Substitutions in a minibinder against a probable acetyltransferase

The target is a probable acetyltransferase from Alphaproteobacteria.

Target sequence: MSTSIRQANATDAEALIACIDAAYAKYASRIFDLPAVSAGTPEEIDQGQVWVITENGKVIAGLFLSAQKGFLKLANLAVHPDHAGKGLGRALMDHAENEAKRQGFGEMRLSTHVGMPENVAMYQYLGWQEYERSGNRVSMRKLLQTPKRRV

Starting binder sequence: MSAGSGMLSPEEILRFFEREEREAARRYRAALASGDEGSAERAREERDYLRELQRQHRRHLERAARR

Backbone model:
Amino acid sequence: MSTSIRQANATDAEALIACIDAAYAKYASRIFDLPAVSAGTPEEIDQGQVWVITENGKVIAGLFLSAQKGFLKLANLAVHPDHAGKGLGRALMDHAENEAKRQGFGEMRLSTHVGMPENVAMYQYLGWQEYERSGNRVSMRKLLQTPKRRV
Amino acid sequence: MSAGSGMLSPEEILRFFEREEREAARRYRAALASGDEGSAERAREERDYLRELQRQHRRHLERAARR
Repeated sequence: MSTSIRQANATDAEALIACIDAAYAKYASRIFDLPAVSAGTPEEIDQGQVWVITENGKVIAGLFLSAQKGFLKLANLAVHPDHAGKGLGRALMDHAENEAKRQGFGEMRLSTHVGMPENVAMYQYLGWQEYERSGNRVSMRKLLQTPKRRV
Repeated sequence: MSAGSGMLSPEEILRFFEREEREAARRYRAALASGDEGSAERAREERDYLRELQRQHRRHLERAARR
């Protein structure tokens, strides 16, 4: 298996945009007010908190993190539909938690959409808890275990 | 101002639960083999919960595909 998680660089932007758009297109028949979910991808890559999974040199999944005051935000997550079922979503979620711990955060947050109840169910299964709803946005958080100072 | 984040396709979510169910079933069998009744019960409950989530999401995917 030649899949690996690495930090994105500027040359990944077009492939990442295509990956995100393909993944979100699966919601087009359900949600008419889909936002421009891939907007700002080059700027986010430049901030150094974007990760990709490649297979045979092609970007097939992406993870976008954003450091905030007091938490690390999971800003975006996408797996190309042609590569579903390979465990890539779980691998990126695990990577995000490891990055939050490495960067010194005790809490992660994300937002998702009320029209995507299967995403909410997945995050709840993974230990995330909803803390707010505002319009169509569902806001969720996960508290992380911090290492003890002395072990 | 993008509102979308942390979202996987409906099919990827189903595959996620299928994979987690297989892992829970593996933990169940290992716990039985080692005689760890507490871990076996938790793994069985997790497997059964994941099966129910999968049934719900498969019905949704089937209805969407008919459109």

All structures and binding outcomes here are computed predictions, not laboratory measurements.

Step 1. Q: What would you expect from L50F, in the binder's second helix?
A: Expect much weaker binding. Binder Leu50 rests against target Tyr125, and with phenylalanine there the binder cannot be placed reliably. The larger, flat ring may fit poorly where leucine sits. The starting design remains the parent sequence, the best so far and the basis for the next step.

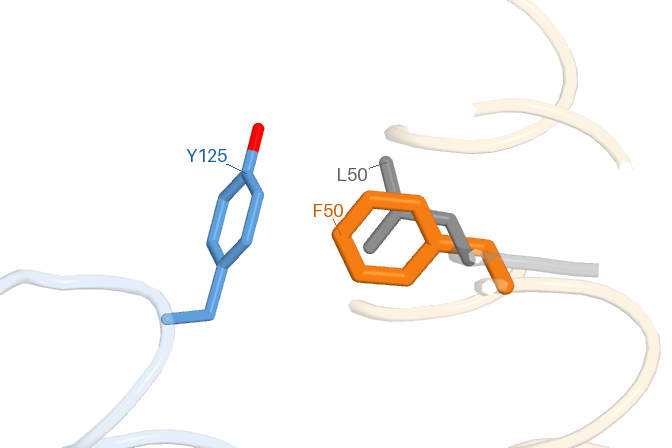
L50F beside target Tyr125, with the old side chain gray, the new one orange and the target's residues blue. The close-ups each come from a single predicted structure, whose polar contacts are dashed; the text follows the consensus of the predictions, so the two can differ.

Step 2. Q: What's the likely effect of G6I, in the binder's N-terminal loop?
A: Likely no real change. The backbone of binder Gly6 hydrogen-bonds to target Tyr123. Isoleucine adds packing against target Leu74, Ala75, Asn76 and Leu110, and backbone hydrogen bonds with Ser111 and Thr112. However, binder Ala3 and Ser5 lose contacts, which may cancel the gain. The substitution is not kept.

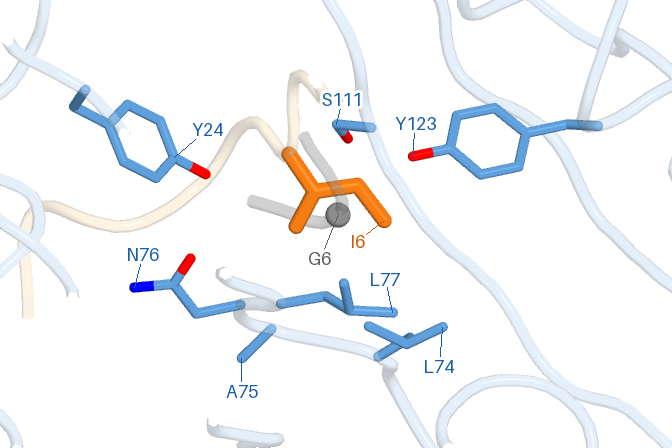
G6I among target Leu74, Ala75, Asn76, Ser111 and Tyr123.

Step 3. Q: Is S5A in the loop, together with I13V in the first helix, affinity-enhancing, affinity-reducing or neutral?
A: Affinity-enhancing, as predicted. Binder Ser5 touches target Ala75 and hydrogen-bonds to the Ser111 backbone, whereas alanine meets target Asn76 and pairs backbone to backbone with Leu77. Binder Val13 keeps isoleucine's contacts with target Glu118 and Met122, but not Asn119. Nearby, binder Gly6 and Ser9 gain hydrogen bonds, and Pro10 reaches target Met116. The smaller side chains may let this stretch settle better, though neither can be credited alone. Both enter the parent sequence.

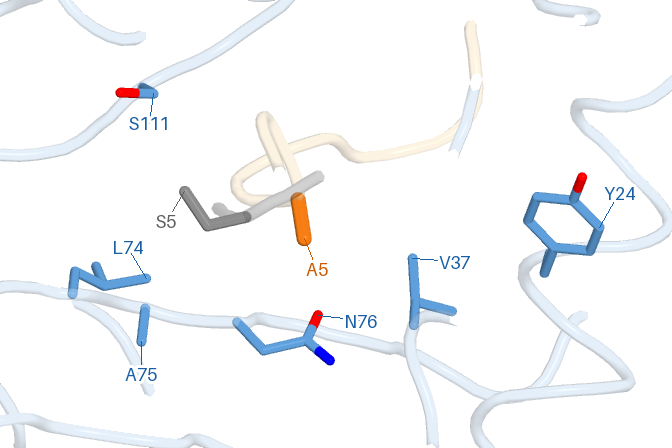
S5A near target Leu74, Ala75, Asn76 and Ser111.

Step 4. Q: Do E12R in the first helix and H60F in the second disrupt association with the target?
A: Yes, predicted association is severely disrupted. In the parent sequence, Glu12 lies against target Val79 and hydrogen-bonds to the Gly85 backbone, while binder His60 only grazes target Arg30. The variant has no dependable bound arrangement. Reversing the charge at the more engaged position is a plausible cause, but the two effects cannot be separated. Both substitutions are dropped.

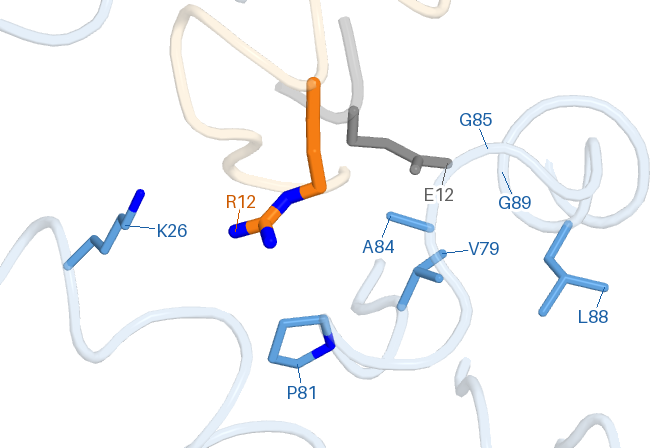
E12R with target Val79, Ala84, Gly85 and Gly89.

Step 5. Q: Is the binder improved by F16H in the first helix plus E46Y in the second?
A: It appears not; modelled binding worsens greatly. Binder Phe16 nestles among target Arg90, Met122, Tyr125 and Leu126, and binder Glu46 hydrogen-bonds to that same Tyr125. With both replaced, the binder's position becomes uncertain. Histidine may be too polar for this largely hydrophobic patch, tyrosine may be too bulky to replace glutamate, or both. Neither is kept.

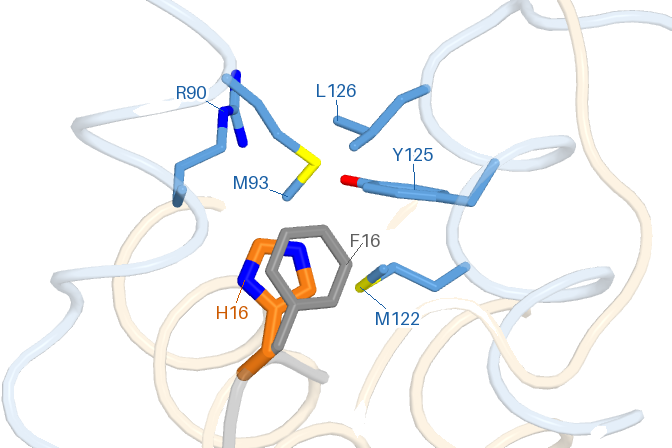
F16H, with the variant laid onto the earlier design's pose, among target Arg90, Met93, Met122, Tyr125 and Leu126.

Step 6. Q: What would you expect if H57Q were applied to the second helix?
A: Expect stronger binding, probably. Histidine and glutamine both lie against target Glu118, and binder Ala5 loses its backbone hydrogen bond to target Leu77, so the contacts do not explain the gain. A flexible, polar amide may simply suit the acidic neighbor better. H57Q joins the parent sequence.

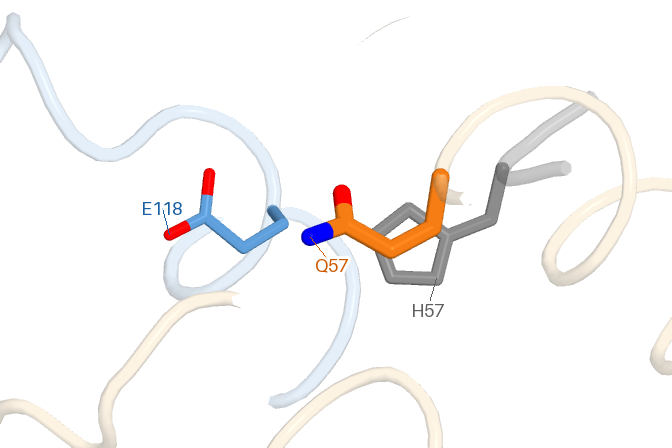
H57Q next to target Glu118.

Step 7. Q: What's the likely effect of V13I with R15E, both in the first helix?
A: Likely a loss in binding. The restored binder Ile13 regains its contact with target Asn119, and position 15 touches target Gly85 with either side chain, but binder Pro10 leaves target Met116. Together with step 3, this hints that valine fits better at 13, although the charge reversal at 15 could equally be responsible. The parent sequence stands.

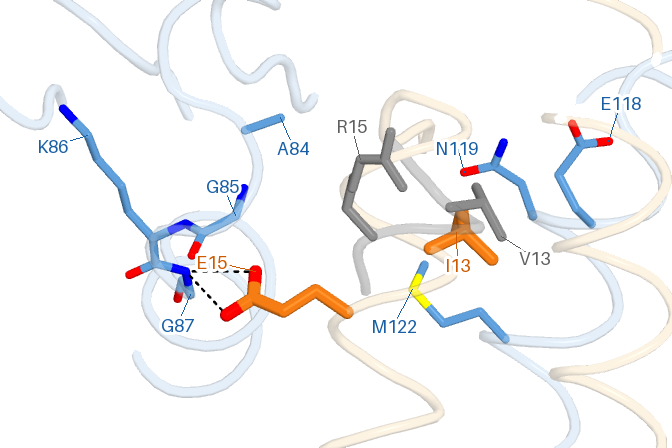
V13I and R15E with target Gly85, Glu118, Asn119 and Met122.

Step 8. Q: How would you classify E12Y: affinity-enhancing, affinity-reducing or neutral?
A: Strongly affinity-reducing, by prediction. Binder Glu12 touches target Ala84 in the parent sequence. Tyrosine keeps that contact, adds target Val79 and hydrogen-bonds to the Gly89 backbone. Elsewhere, binder Gly4 and Ala5 gain contacts, but Gly6 loses a backbone hydrogen bond with target Ser111, and binder Pro10 parts from target Met116. Glycine-rich loops often cradle negative groups with their backbone amides, so such a preference in target residues 84 to 89 could account for both this step and step 4. Glu12 stays.

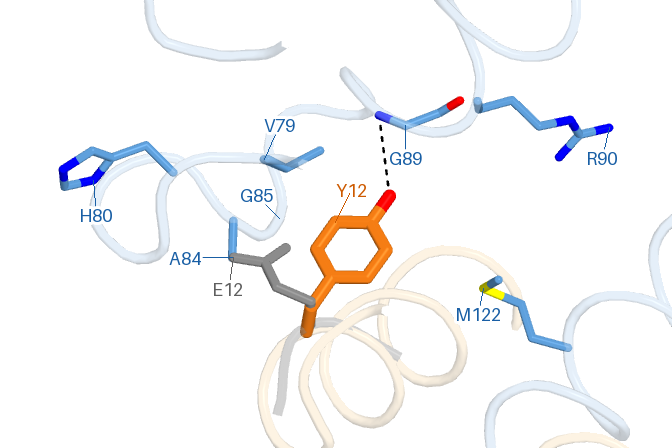
E12Y beside target Val79, Ala84, Gly85 and Gly89.

Step 9. Q: Does S2N, near the binder's N-terminus, disrupt association?
A: No, computed association is essentially unaffected. Binder Ser2 only brushes target Val37, and asparagine makes similarly faint contact with target Thr112 and Arg137. This end of the loop probably contributes little with either residue. The parent sequence keeps serine.

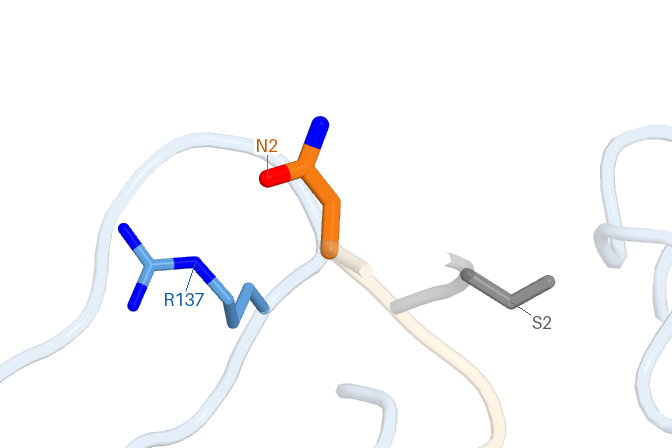
S2N near target Arg137, with the old binder laid onto the new pose.

Step 10. Q: Is the binder improved by L50N, in the second helix?
A: It appears not; predicted binding falls sharply. Like leucine, asparagine contacts target Tyr125, and it even adds a hydrogen bond to it. Binder Ser9 and Phe17 gain contacts too, but Gly6 loses its backbone bonds to target Ser111 and Thr112, and binder Pro10 loses target Met116. Taken with step 1, this suggests that position 50 needs both leucine's shape and its hydrophobicity. Leu50 is retained.

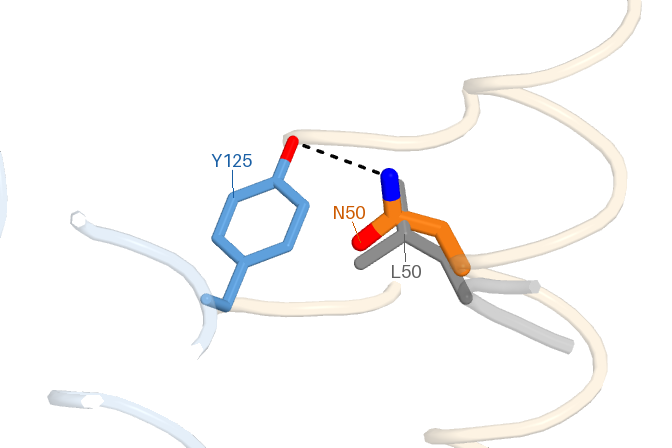
L50N beside target Tyr125.

Step 11. Q: What would you expect from H60R, toward the end of the second helix?
A: Expect stronger binding, probably. Binder His60 hardly reaches target Glu118, whereas arginine lies against target Pro117. Its length probably helps it span the gap. Its positive charge may also suit the nearby Glu118, although no salt bridge appears. H60R is carried into the parent sequence.

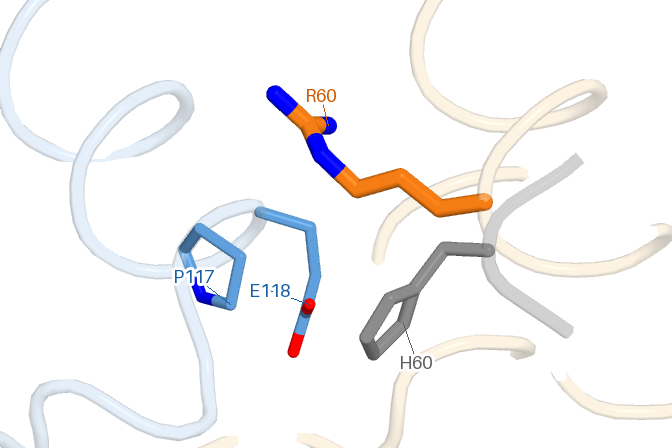
H60R with target Pro117 and Glu118.

Step 12. Q: What's the likely effect of Q57M, in the same helix?
A: Likely a large loss in binding. Methionine touches target Glu118 just as glutamine does. Binder Tyr49 loses its contact with target Tyr125, but binder Val13 and Phe17 gain contacts and Arg60 forms a salt bridge with target Glu118, so the contacts offer no clear explanation. One reading is that a nonpolar side chain shields the glutamate from water without offering it a hydrogen bond. Gln57 stays.

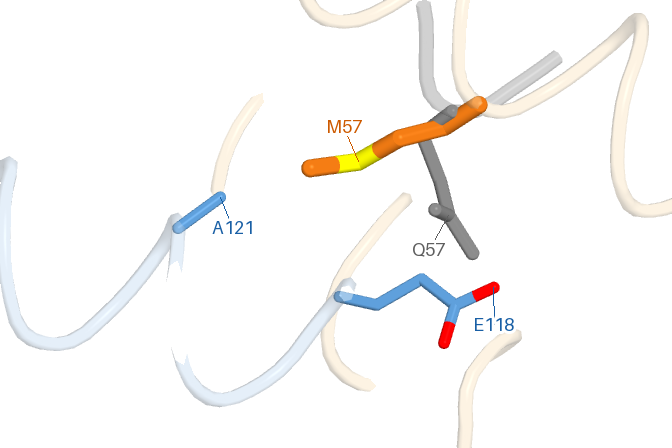
Q57M near target Glu118 and Ala121.

Step 13. Q: Is E46F, in the second helix, affinity-enhancing, affinity-reducing or neutral?
A: Affinity-reducing, as modelled. Binder Glu46 both touches target Tyr125 and hydrogen-bonds to it. Phenylalanine keeps the packing but has no oxygen to accept that bond. Binder Leu8 and Ser9 also lose their backbone bonds to target Tyr27. These losses seem to outweigh new contacts made by binder Phe17 and Arg60, and the substitution is set aside.

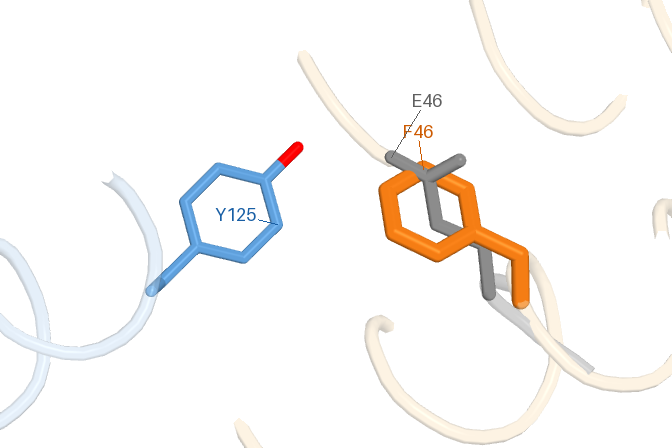
E46F next to target Tyr125.

Step 14. Q: Do G6H in the loop and L50H in the second helix disrupt association?
A: Yes, association is predicted to suffer badly. In the parent sequence, the Gly6 backbone bonds to target Tyr123 and binder Leu50 leans on target Tyr125. The double variant yields no trustworthy placement. Since position 6 tolerates isoleucine while both single substitutions at 50 fare very poorly, L50H is the likelier cause, though it is not tested alone. Neither is carried forward.

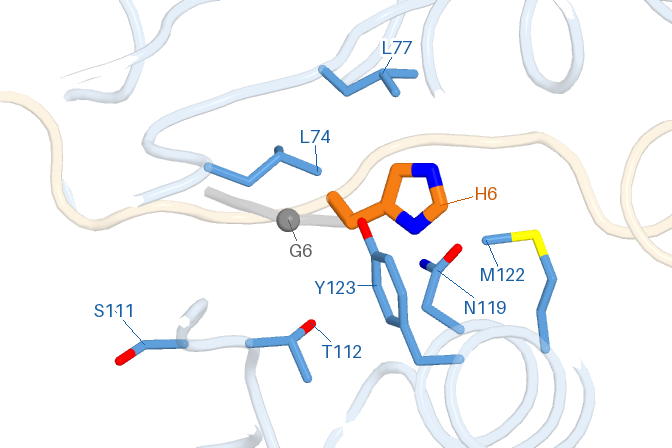
G6H among target Leu74, Leu77, Ser111, Thr112 and Tyr123.

Step 15. Q: Is the binder improved by L8A, in the loop?
A: It appears not; computed binding worsens. Binder Leu8 sits against target Leu77, Val79 and Met122 while its backbone bonds to Tyr27 and Asn119. Alanine keeps those bonds but reaches only Met122 of the three hydrophobic residues. Neighboring contacts shift both ways, and new backbone bonds from binder Ala5 and Met7 apparently cannot replace the lost packing. Leu8 remains.

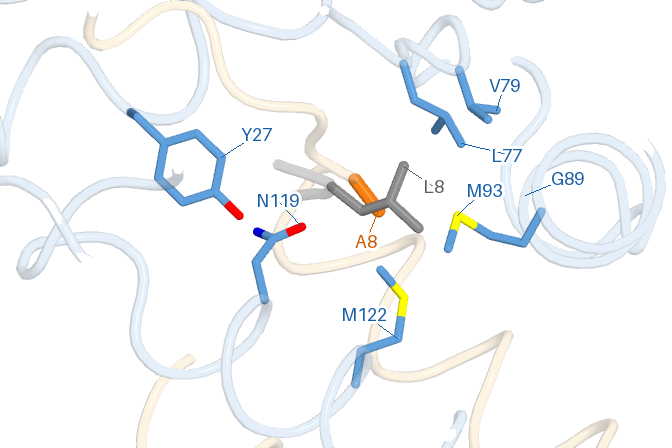
L8A with target Tyr27, Leu77, Val79, Asn119 and Met122.

Step 16. Q: What would you expect from L8H at the same position?
A: Expect weaker binding. Histidine preserves the backbone bonds and touches target Leu77, Asn119 and Met122, but misses Val79. Binder Pro10 also loses target Glu118, and binder Glu12 its bond to the target's Gly85 backbone. With step 15, this suggests that the site favors a side chain both sizeable and nonpolar. The parent sequence is unchanged.

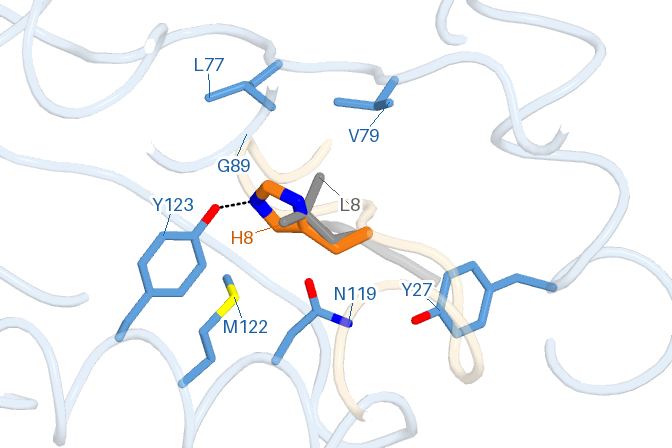
L8H among target Tyr27, Leu77, Val79, Asn119 and Met122.

Q: Which design is best overall?
A: The one from step 11, carrying S5A, I13V, H57Q and H60R. It is predicted to bind far better than the starting design, and its interface is modelled with confidence.

Final sequence: MSAGAGMLSPEEVLRFFEREEREAARRYRAALASGDEGSAERAREERDYLRELQRQQRRRLERAARR

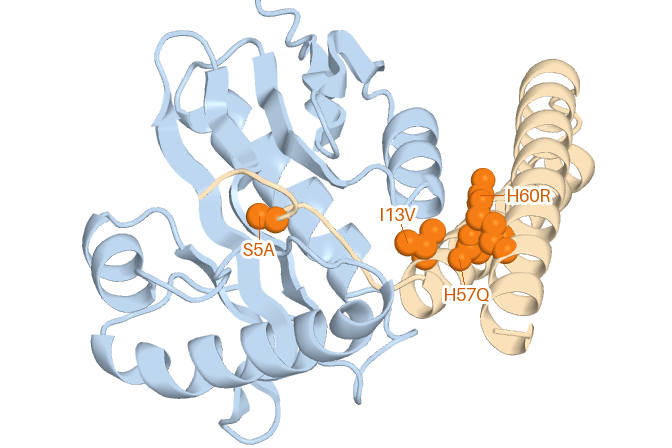
The whole final complex, with the target pale blue, the binder pale orange and the side chains that differ from the start as orange spheres.

Q: What does this target want from a binder?
A: The predictions favor a binder loop whose backbone hydrogen-bonds to target Tyr27, Asn119 and Tyr123, with leucine at binder position 8 against target Leu77, Val79 and Met122. In the first helix, they favor glutamate at 12 beside the target's glycine-rich loop. Alanine at 5 and valine at 13 are supported only as a pair. The best design also keeps Phe16 on the hydrophobic patch around target Met122, and Glu20 in a salt bridge with target Arg90, though neither is tested on its own.

In the second helix, the predictions favor meeting target Tyr125 with leucine at 50 and a hydrogen-bonding glutamate at 46. Farther along, they favor polar glutamine at 57 beside target Glu118, and a long arginine at 60 reaching target Pro117.

They argue against replacing binder Leu50 with an aromatic or polar residue, shrinking Leu8 or making it polar, putting aromatic rings at 12 or 46, and placing methionine at 57. Extra contacts alone are a poor guide, since a variant can gain a hydrogen bond or salt bridge and still be predicted to bind much more weakly.